Interviewer: The target is a putative anti-sigma-factor antagonist from Mycobacteriaceae.

Target sequence: MCRQLATVVTVDGVIDEINLDRLTALALRFVIPEKPYILDLSHVESFATHAVSLLSAIDERCYHRDVEWALIAGEPVRRALQNCTMTFPLADSVPDAMHEFAERLEERRRLLPLLTKKTA

Starting nanobody sequence: QVKLEESGGGLVQAGGSLRLSCAASERILGVLIDAWFRQAPGAEREFVAVIARGGSDKYYADSVKGRFTISRDNAKVTVYLQMNNLKREDTAVYFCAVSNTPRSRSRGQIAFYWGQGTQVTVSS

Modelled complex:
């Protein structure tokens, strides 16, 4: 078994209307088929409420490319999400997200014998 | 409630082809696999094909290997089963299934969503 590596995109500082479109476009380019994706916003100092559209875009791209992903949110991002009706795949840290990806791979492996077993 | 709806079944002559579709009414979060099963009259439900999420891994029952192909189109939220060179023993109700698990640290909590089935009948 090869250890599954993930693409980690880290953003620091401010995410606002000025840079949102450019950051979104850049972050989307790193969604790579067959690799899990981690968006690490834990060091973001300021996150406008409308910047949730970045998260929606990542979620949509990952869904369409069959890519599992996780969001590492700091307090500004968590605050922006309080009134958001969308749910995102939050993880506490990059290592935790990696652990969860590995566990889901193992769960898939455990399912296969159950699915291929003939019942008498 | 998420609903799965199969379509594309029908009557076909031996040697023919059919393409089954399975559409979900909404995205299912935490999906592990998409699968097709079938059940002939008087028999138990049996596995046909599976495609894993997070990769391109596909697995088939020996009886259909080389003749059936499973695929997924995420833009349409649809899973397909292309069935070629159909045989009388392929006659059955075909069910799509999706298996997921709750996110984050959930273990052993595997849920299955099943469609109502679509009839495939292969005549001689």
């Amino acid at each position: 078994m090869c250890r599954q590596l993930a693409t980690v995109v880290t953003v620091d500082g401010v995410i606002d209307e000025i840079n949102l479109d450019r950051l979104t476009a850049l972050a989307l380019r790193f969604v790579i088929p067959e690799k899990p994706y981690i968006l690490d916003l834990s060091h973001v100092e300021s996150f406008a409420t409308h910047a949730v559209s970045l998260l929606s875009a990542i979620d949509e791209r990952c869904y369409h490319r069959d890519v599992e992903w996780a969001l590492i949110a700091g307090e500004p991002v968590r605050r922006a999400l309080q009134n958001c009706t969308m749910t995102f795949p939050l993880a506490d840290s990059v290592p935790d997200a990696m652990h969860e990806f590995a566990e889901r791979l193992e769960e898939r492996r455990r399912l296969l014998p159950l699915l291929t077993k003939k019942t008498a | 409630q998420v609903k799965l709806e199969e379509s594309g079944g029908g009557l076909v002559q031996a040697g023919g082809s059919l393409r089954l579709s399975c559409a979900a009414s909404e995205r299912i979060l935490g999906v592990l696999i998409d699968a097709w099963f079938r059940q002939a009259p008087g028999a138990e439900r049996e596995f046909v094909a599976v495609i894993a999420r997070g990769g391109s891994d596909k697995y088939y029952a020996d009886s259909v290997k080389g003749r059936f192909t499973i695929s997924r189109d995420n833009a349409k939220v649809t899973v397909y089963l292309q069935m070629n060179n159909l045989k009388r023993e392929d006659t059955a109700v075909y069910f799509c299934a999706v298996s997921n698990t709750p996110r984050s640290r959930s273990r052993g909590q595997i849920a299955f969503y099943w469609g109502q089935g679509t009839q495939v009948t292969v005549s001689s």

Designer: All the structures and binding outcomes here are computer predictions, not measurements.

Interviewer: The binder's Leu29, in CDR1, only grazes target Thr87. Would Leu29Pro help or hurt the interaction?

Designer: Neither, really, in the prediction, so the starting design remains the baseline. Pro29 makes no lasting contact, and the leucine probably has little to lose.

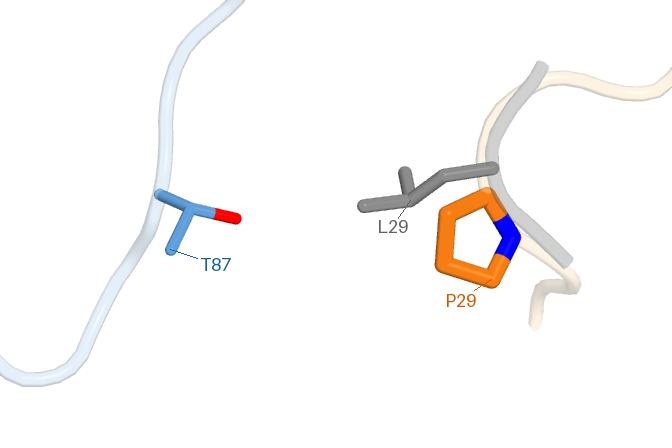
Leu29Pro beside target Thr87, with the old side chain gray, the new one orange and the target blue. Here and below, any dashes link polar atoms that lie close in one sampled model; the text counts only contacts that most of the models share.

Interviewer: Arg27, in CDR1, forms a salt bridge with target Asp59 and rests against target Tyr63. Is Arg27Ile tolerated without loss of affinity?

Designer: No, predicted affinity drops, and the mutant has no reliable placement. Isoleucine cannot pair with aspartate's negative charge, which may explain the loss.

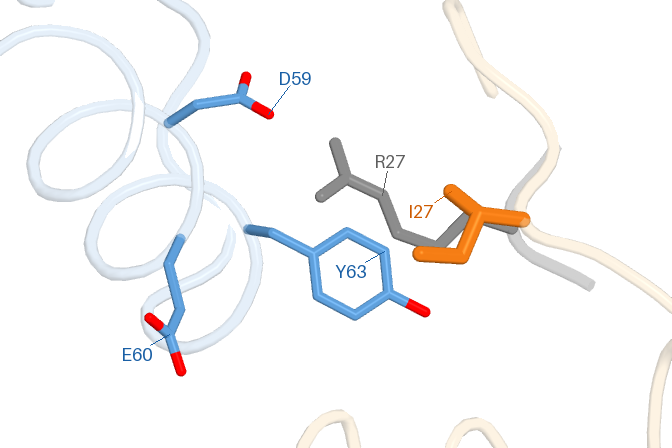
Arg27Ile near target Asp59, Glu60 and Tyr63.

Interviewer: Arg27Glu+Gly55Arg changes that same arginine and a CDR2 glycine that brushes target Asp66. Does it bring about stronger binding than the baseline's?

Designer: No, modelled binding weakens, and the pose is uncertain. Glutamate could repel target Asp59, though this mutant alone cannot separate the substitutions.

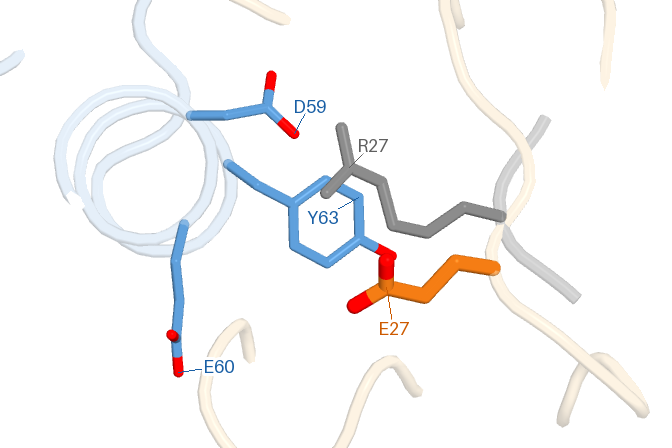
Arg27Glu with target Asp59, Glu60 and Tyr63.

Interviewer: Arg27Leu+Ser104His replaces the bridging arginine and a CDR3 serine with no regular target contact. Would one anticipate weaker binding?

Designer: Yes, weaker binding is predicted, with no dependable structure. Leucine is uncharged, so the missing salt bridge is again a plausible cause, although the histidine may contribute.

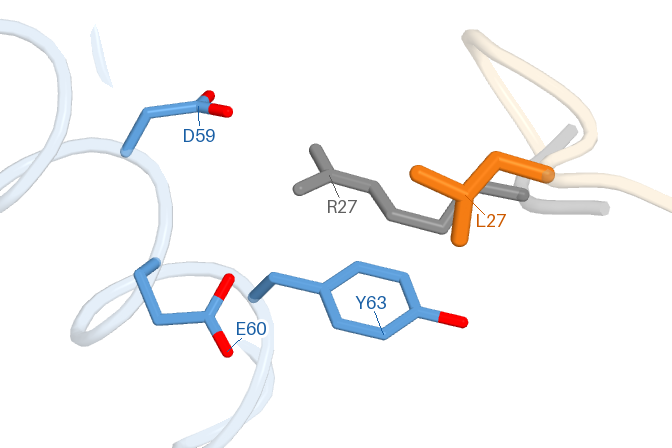
Arg27Leu, overlaid on the baseline pose, near target Asp59, Glu60 and Tyr63.

Interviewer: Arg105, in CDR3, has no consistent partner on the target. After Arg105Tyr, does the nanobody bind more or less avidly?

Designer: Apparently neither; computed binding looks unchanged. Tyrosine finds no partner either, which probably explains why exchanging a charge for a ring matters so little.

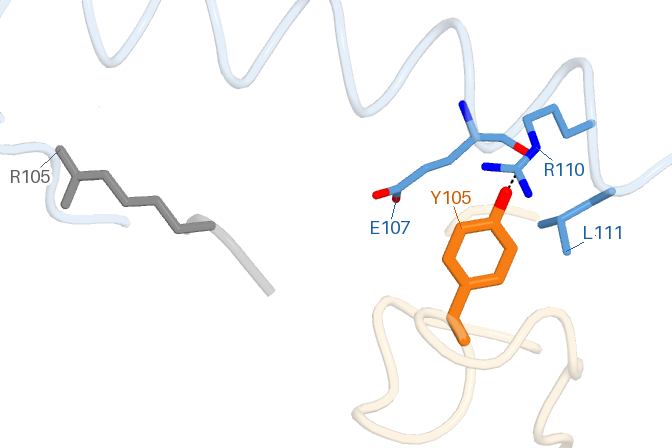
Arg105Tyr near target Arg110, Glu107 and Leu111, with the earlier binder overlaid on the new pose.

Interviewer: Arg53 in CDR2 lies against target Asp66, while Ser99 in CDR3 just reaches target Leu111. Would Arg53Asp+Ser99Ile help or hurt?

Designer: Hurt, by the prediction, and no clear pose emerges. An acid facing target Asp66 may be repelled, but the bulkier isoleucine could also be responsible.

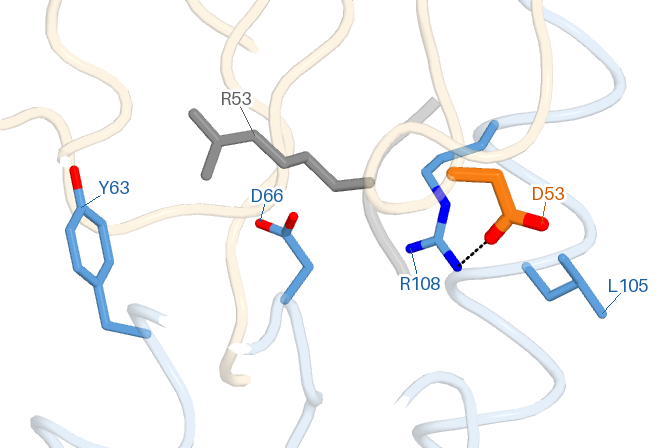
Arg53Asp among target Tyr63, Asp66, Leu105 and Arg108.

Interviewer: Arg27Glu alone reverses the binder's charge beside target Asp59 and Tyr63. Is it tolerated without loss of affinity?

Designer: No, predicted affinity is lost even without the accompanying Gly55Arg. The placement is unreliable, but turning an attraction into a repulsion is a likely reason.

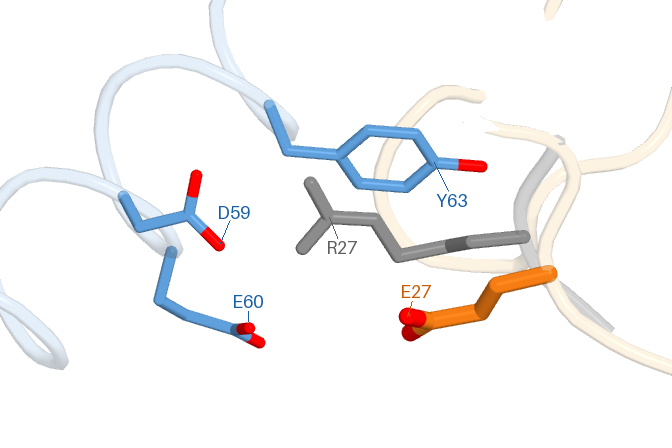
Arg27Glu, superimposed on the baseline pose, beside target Asp59, Glu60 and Tyr63.

Interviewer: Ser106, in CDR3, skims target Glu107. Does Ser106Arg bring about stronger binding?

Designer: No; computed binding roughly matches the baseline. The pose is too uncertain to say whether the arginine finds that glutamate.

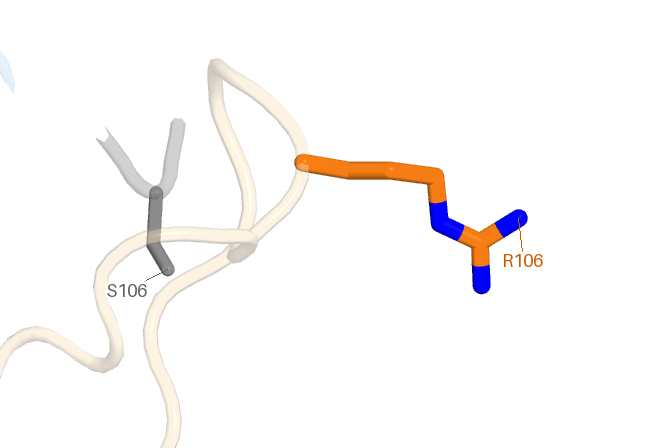
Ser106Arg overlaid on the baseline pose, with no target residue near enough to draw.

Interviewer: Ser106Lys puts a different positive side chain on that peripheral site. Would one anticipate weaker binding?

Designer: No, comparable binding is predicted. Lys106 holds no steady contact, so its charge seems to go unused. The baseline is still the starting design.

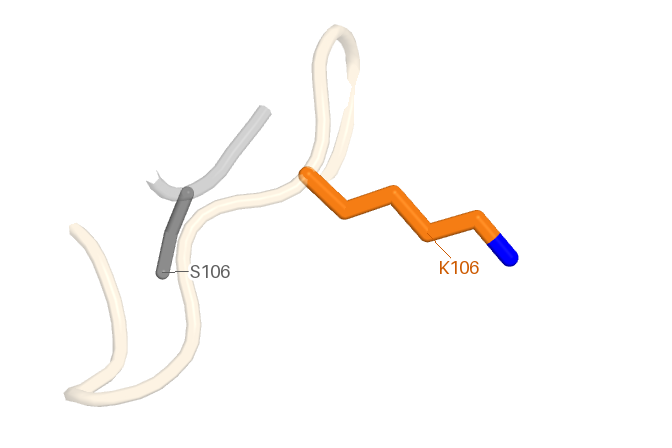
Ser106Lys, with no target residue within drawing distance.

Interviewer: In CDR3, Thr101 lightly touches target Arg104 and Glu107, and Ile110 sits against target Leu111. After Thr101Leu+Ile110Val, is binding more or less avid?

Designer: More avid, the prediction suggests, and this becomes the baseline. Leu101 packs against target Glu107 and has a backbone hydrogen bond with target Arg104. Val110 contacts both Glu107 and Leu111 of the target. The pair may fit this helix more closely, but neither substitution can take the credit alone.

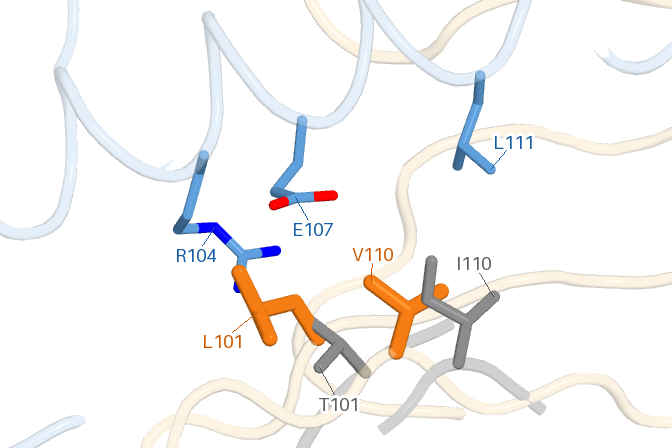
Thr101Leu+Ile110Val beside target Arg104, Glu107 and Leu111.

Interviewer: Ser56, in CDR2, has no stable contact in this baseline. Would Ser56Arg help or hurt?

Designer: Neither, really, as modelled, so it is not kept. Arg56 forms a salt bridge with target Glu34, and binder Arg53 and Gly54 engage target Asp66, while binder Asn74 loses its hydrogen bond there. These contacts don't explain the lack of gain, though exposed salt bridges often add little because water competes for the charges.

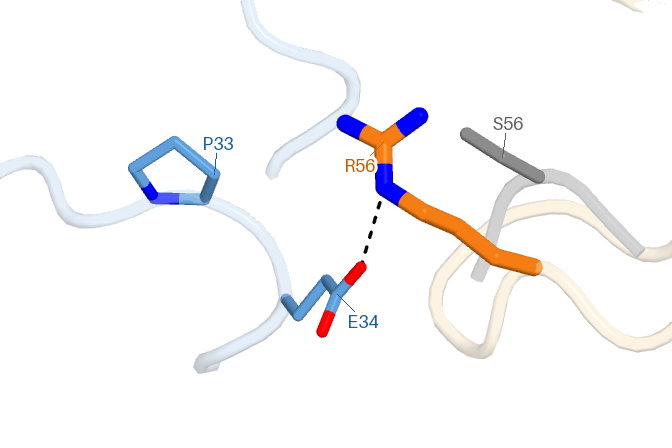
Ser56Arg near target Pro33 and Glu34.

Interviewer: Arg27Lys+Gly30Pro changes the partner of target Asp59 and a CDR1 glycine with a backbone hydrogen bond to target Arg104. Is it tolerated without loss of affinity?

Designer: No, predicted affinity falls sharply, leaving no trustworthy pose. Lysine keeps the charge but lacks arginine's reach and flat, hydrogen-bonding tip, and proline may distort the loop. Either could matter.

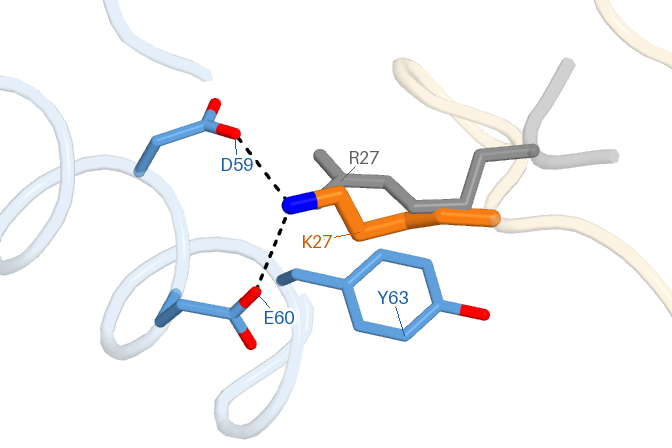
Arg27Lys with target Asp59, Glu60 and Tyr63.

Interviewer: Arg27Gly+Tyr59Arg replaces that arginine and a CDR2 tyrosine resting on target Thr116. Does it bring about stronger binding?

Designer: No, modelled binding weakens greatly, and the complex is poorly defined. Glycine cannot form the salt bridge and may loosen CDR1, while losing the tyrosine ring could cost packing. Their shares are unknown.

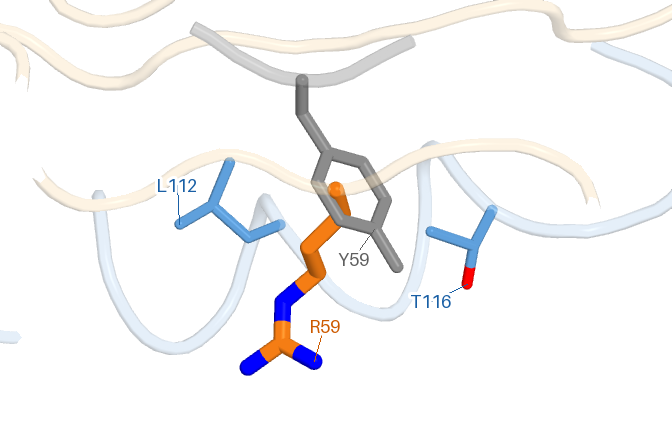
Tyr59Arg beside target Leu112 and Thr116.

Interviewer: Gly30Phe adds a ring where CDR1 has its glycine backbone bond to target Arg104. Would one anticipate weaker binding?

Designer: No; better binding is predicted, and Phe30 joins the baseline. It packs against target Pro89 and Arg104, while binder Leu29 settles onto target Thr87, Phe88 and Pro89. Binder Asn74 loses hydrogen bonds, and binder Arg103 leaves target Pro89. Proline rings and arginine side chains both make good surfaces for an aromatic group, so the new packing probably outweighs those losses.

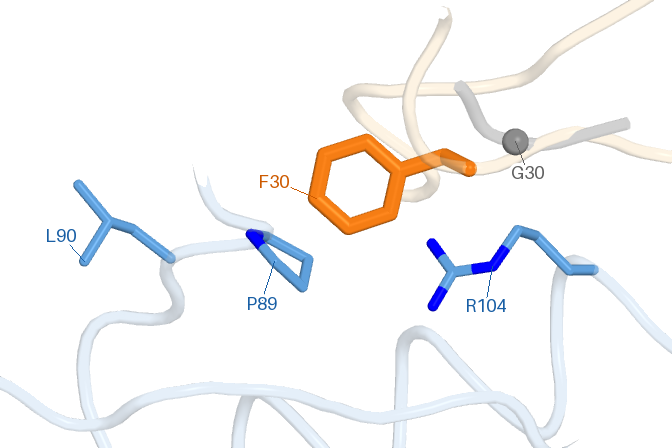
Gly30Phe near target Pro89, Leu90 and Arg104.

Interviewer: Phe30Tyr adds a hydroxyl to that ring against target Pro89 and Arg104. Does the mutant bind more or less avidly?

Designer: Apparently neither; predicted binding looks unchanged, and phenylalanine stays. Tyr30 keeps the same partners. Binder Arg103 gains a salt bridge with target Glu100, while Leu29 lets go of target Thr87 and Phe88. The shared ring seems to be what counts.

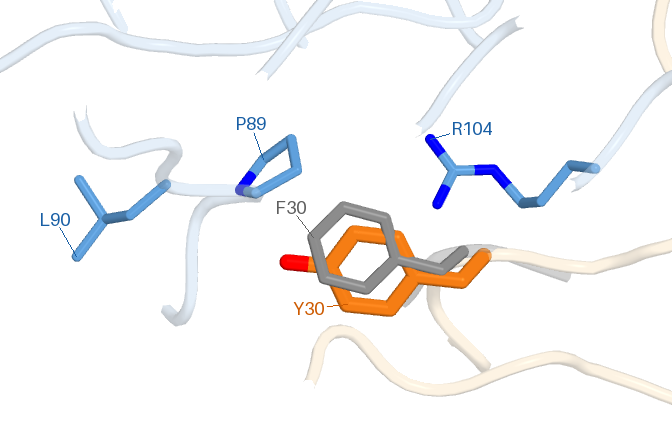
Phe30Tyr with target Pro89, Leu90 and Arg104.

Interviewer: Ile33, in CDR1, leans on target Leu115. Would Ile33Phe help or hurt?

Designer: Help, by a large predicted margin, and it is carried forward. Phe33 contacts target Leu111, Leu112 and Leu115, so the broader side chain likely covers this hydrophobic helix face more fully. Elsewhere, binder Arg27 gains a hydrogen bond to the backbone of target Thr87, and Val110 regains target Leu111. Binder Tyr59 and Leu101 lose their packing against target Leu112 and Glu107, respectively.

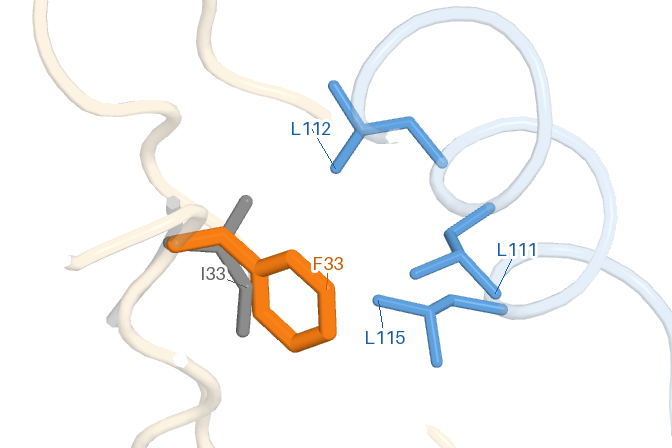
Ile33Phe beside target Leu111, Leu112 and Leu115.

Interviewer: Phe30Asn puts a small polar group in place of the ring on target Pro89 and Arg104. Is it tolerated without loss of affinity?

Designer: No, computed affinity falls, so Phe30 stays. Asn30 touches and hydrogen-bonds to target Arg104 but no longer packs against the proline. Taken with glycine and tyrosine, this suggests the site prefers a ring spanning both target residues.

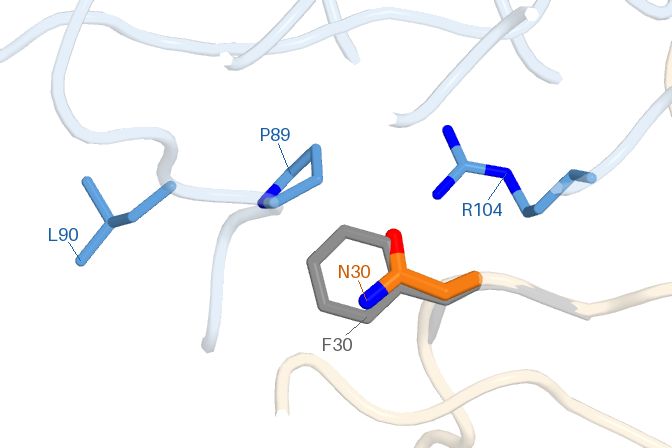
Phe30Asn near target Pro89, Leu90 and Arg104.

Interviewer: Binder Ser56 now makes backbone and side-chain hydrogen bonds with target Asp66, while Gly108 in CDR3 has no regular partner. Does Ser56Arg+Gly108Pro bring about stronger binding?

Designer: No; predicted binding is about level with the baseline, and neither is kept. Arg56 trades those bonds for a salt bridge with target Glu34, Pro108 grazes target Glu103, and binder Tyr59 picks up target Thr116. The gains and losses may simply cancel.

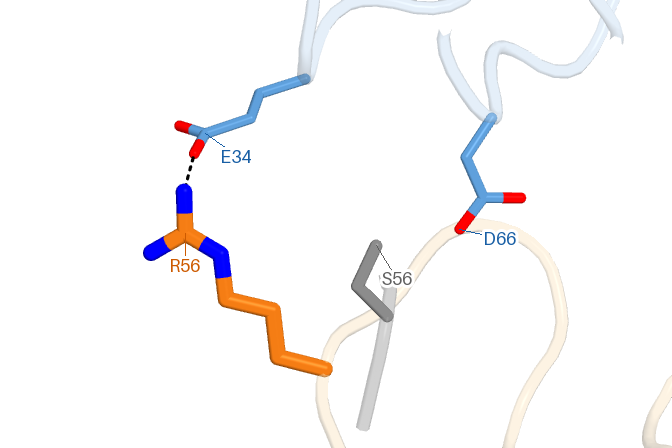
Ser56Arg with target Glu34 and Asp66.

Interviewer: Which design comes out best overall?

Designer: The one carrying Gly30Phe+Ile33Phe+Thr101Leu+Ile110Val. It is predicted to bind far better than the starting nanobody, with a confidently modelled interface.

Its sequence: QVKLEESGGGLVQAGGSLRLSCAASERILFVLFDAWFRQAPGAEREFVAVIARGGSDKYYADSVKGRFTISRDNAKVTVYLQMNNLKREDTAVYFCAVSNLPRSRSRGQVAFYWGQGTQVTVSS

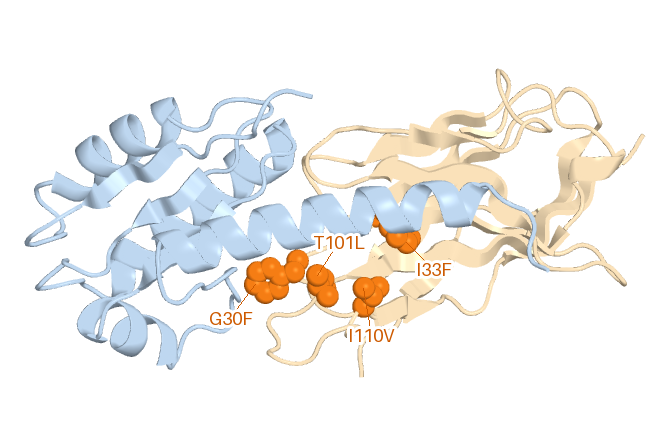
The whole final complex, with the target pale blue, the binder pale orange and the substituted side chains as orange spheres.

Interviewer: What does this target want from a binder?

Designer: The predictions favor aromatic packing from CDR1. Phenylalanine at binder position 33 covers target Leu111, Leu112 and Leu115, a patch also contacted by binder Phe47 and Val50. Position 30 suits phenylalanine or tyrosine against target Pro89 and Arg104. In CDR3, the aliphatic Leu101 and Val110 are favored as a pair.

They also favor keeping Arg27 opposite target Asp59, since every mutant lacking it fares worse. In the final model, the binder's 54–56 backbone and Arg72 hold target Asp66, and binder Arg103 pairs with target Asp92 and Glu100, though no substitution isolates the value of those contacts.

The predictions argue against aliphatic or acidic residues at binder position 27, and against glycine or asparagine at 30. Proline at 30, aspartate at 53 and arginine at 59 are suspect, but appear only in double mutants. Extra positive charge at 56 or 106 brings no expected gain, so the better prospect is to cover the target's nonpolar surfaces while preserving the Arg27 salt bridge.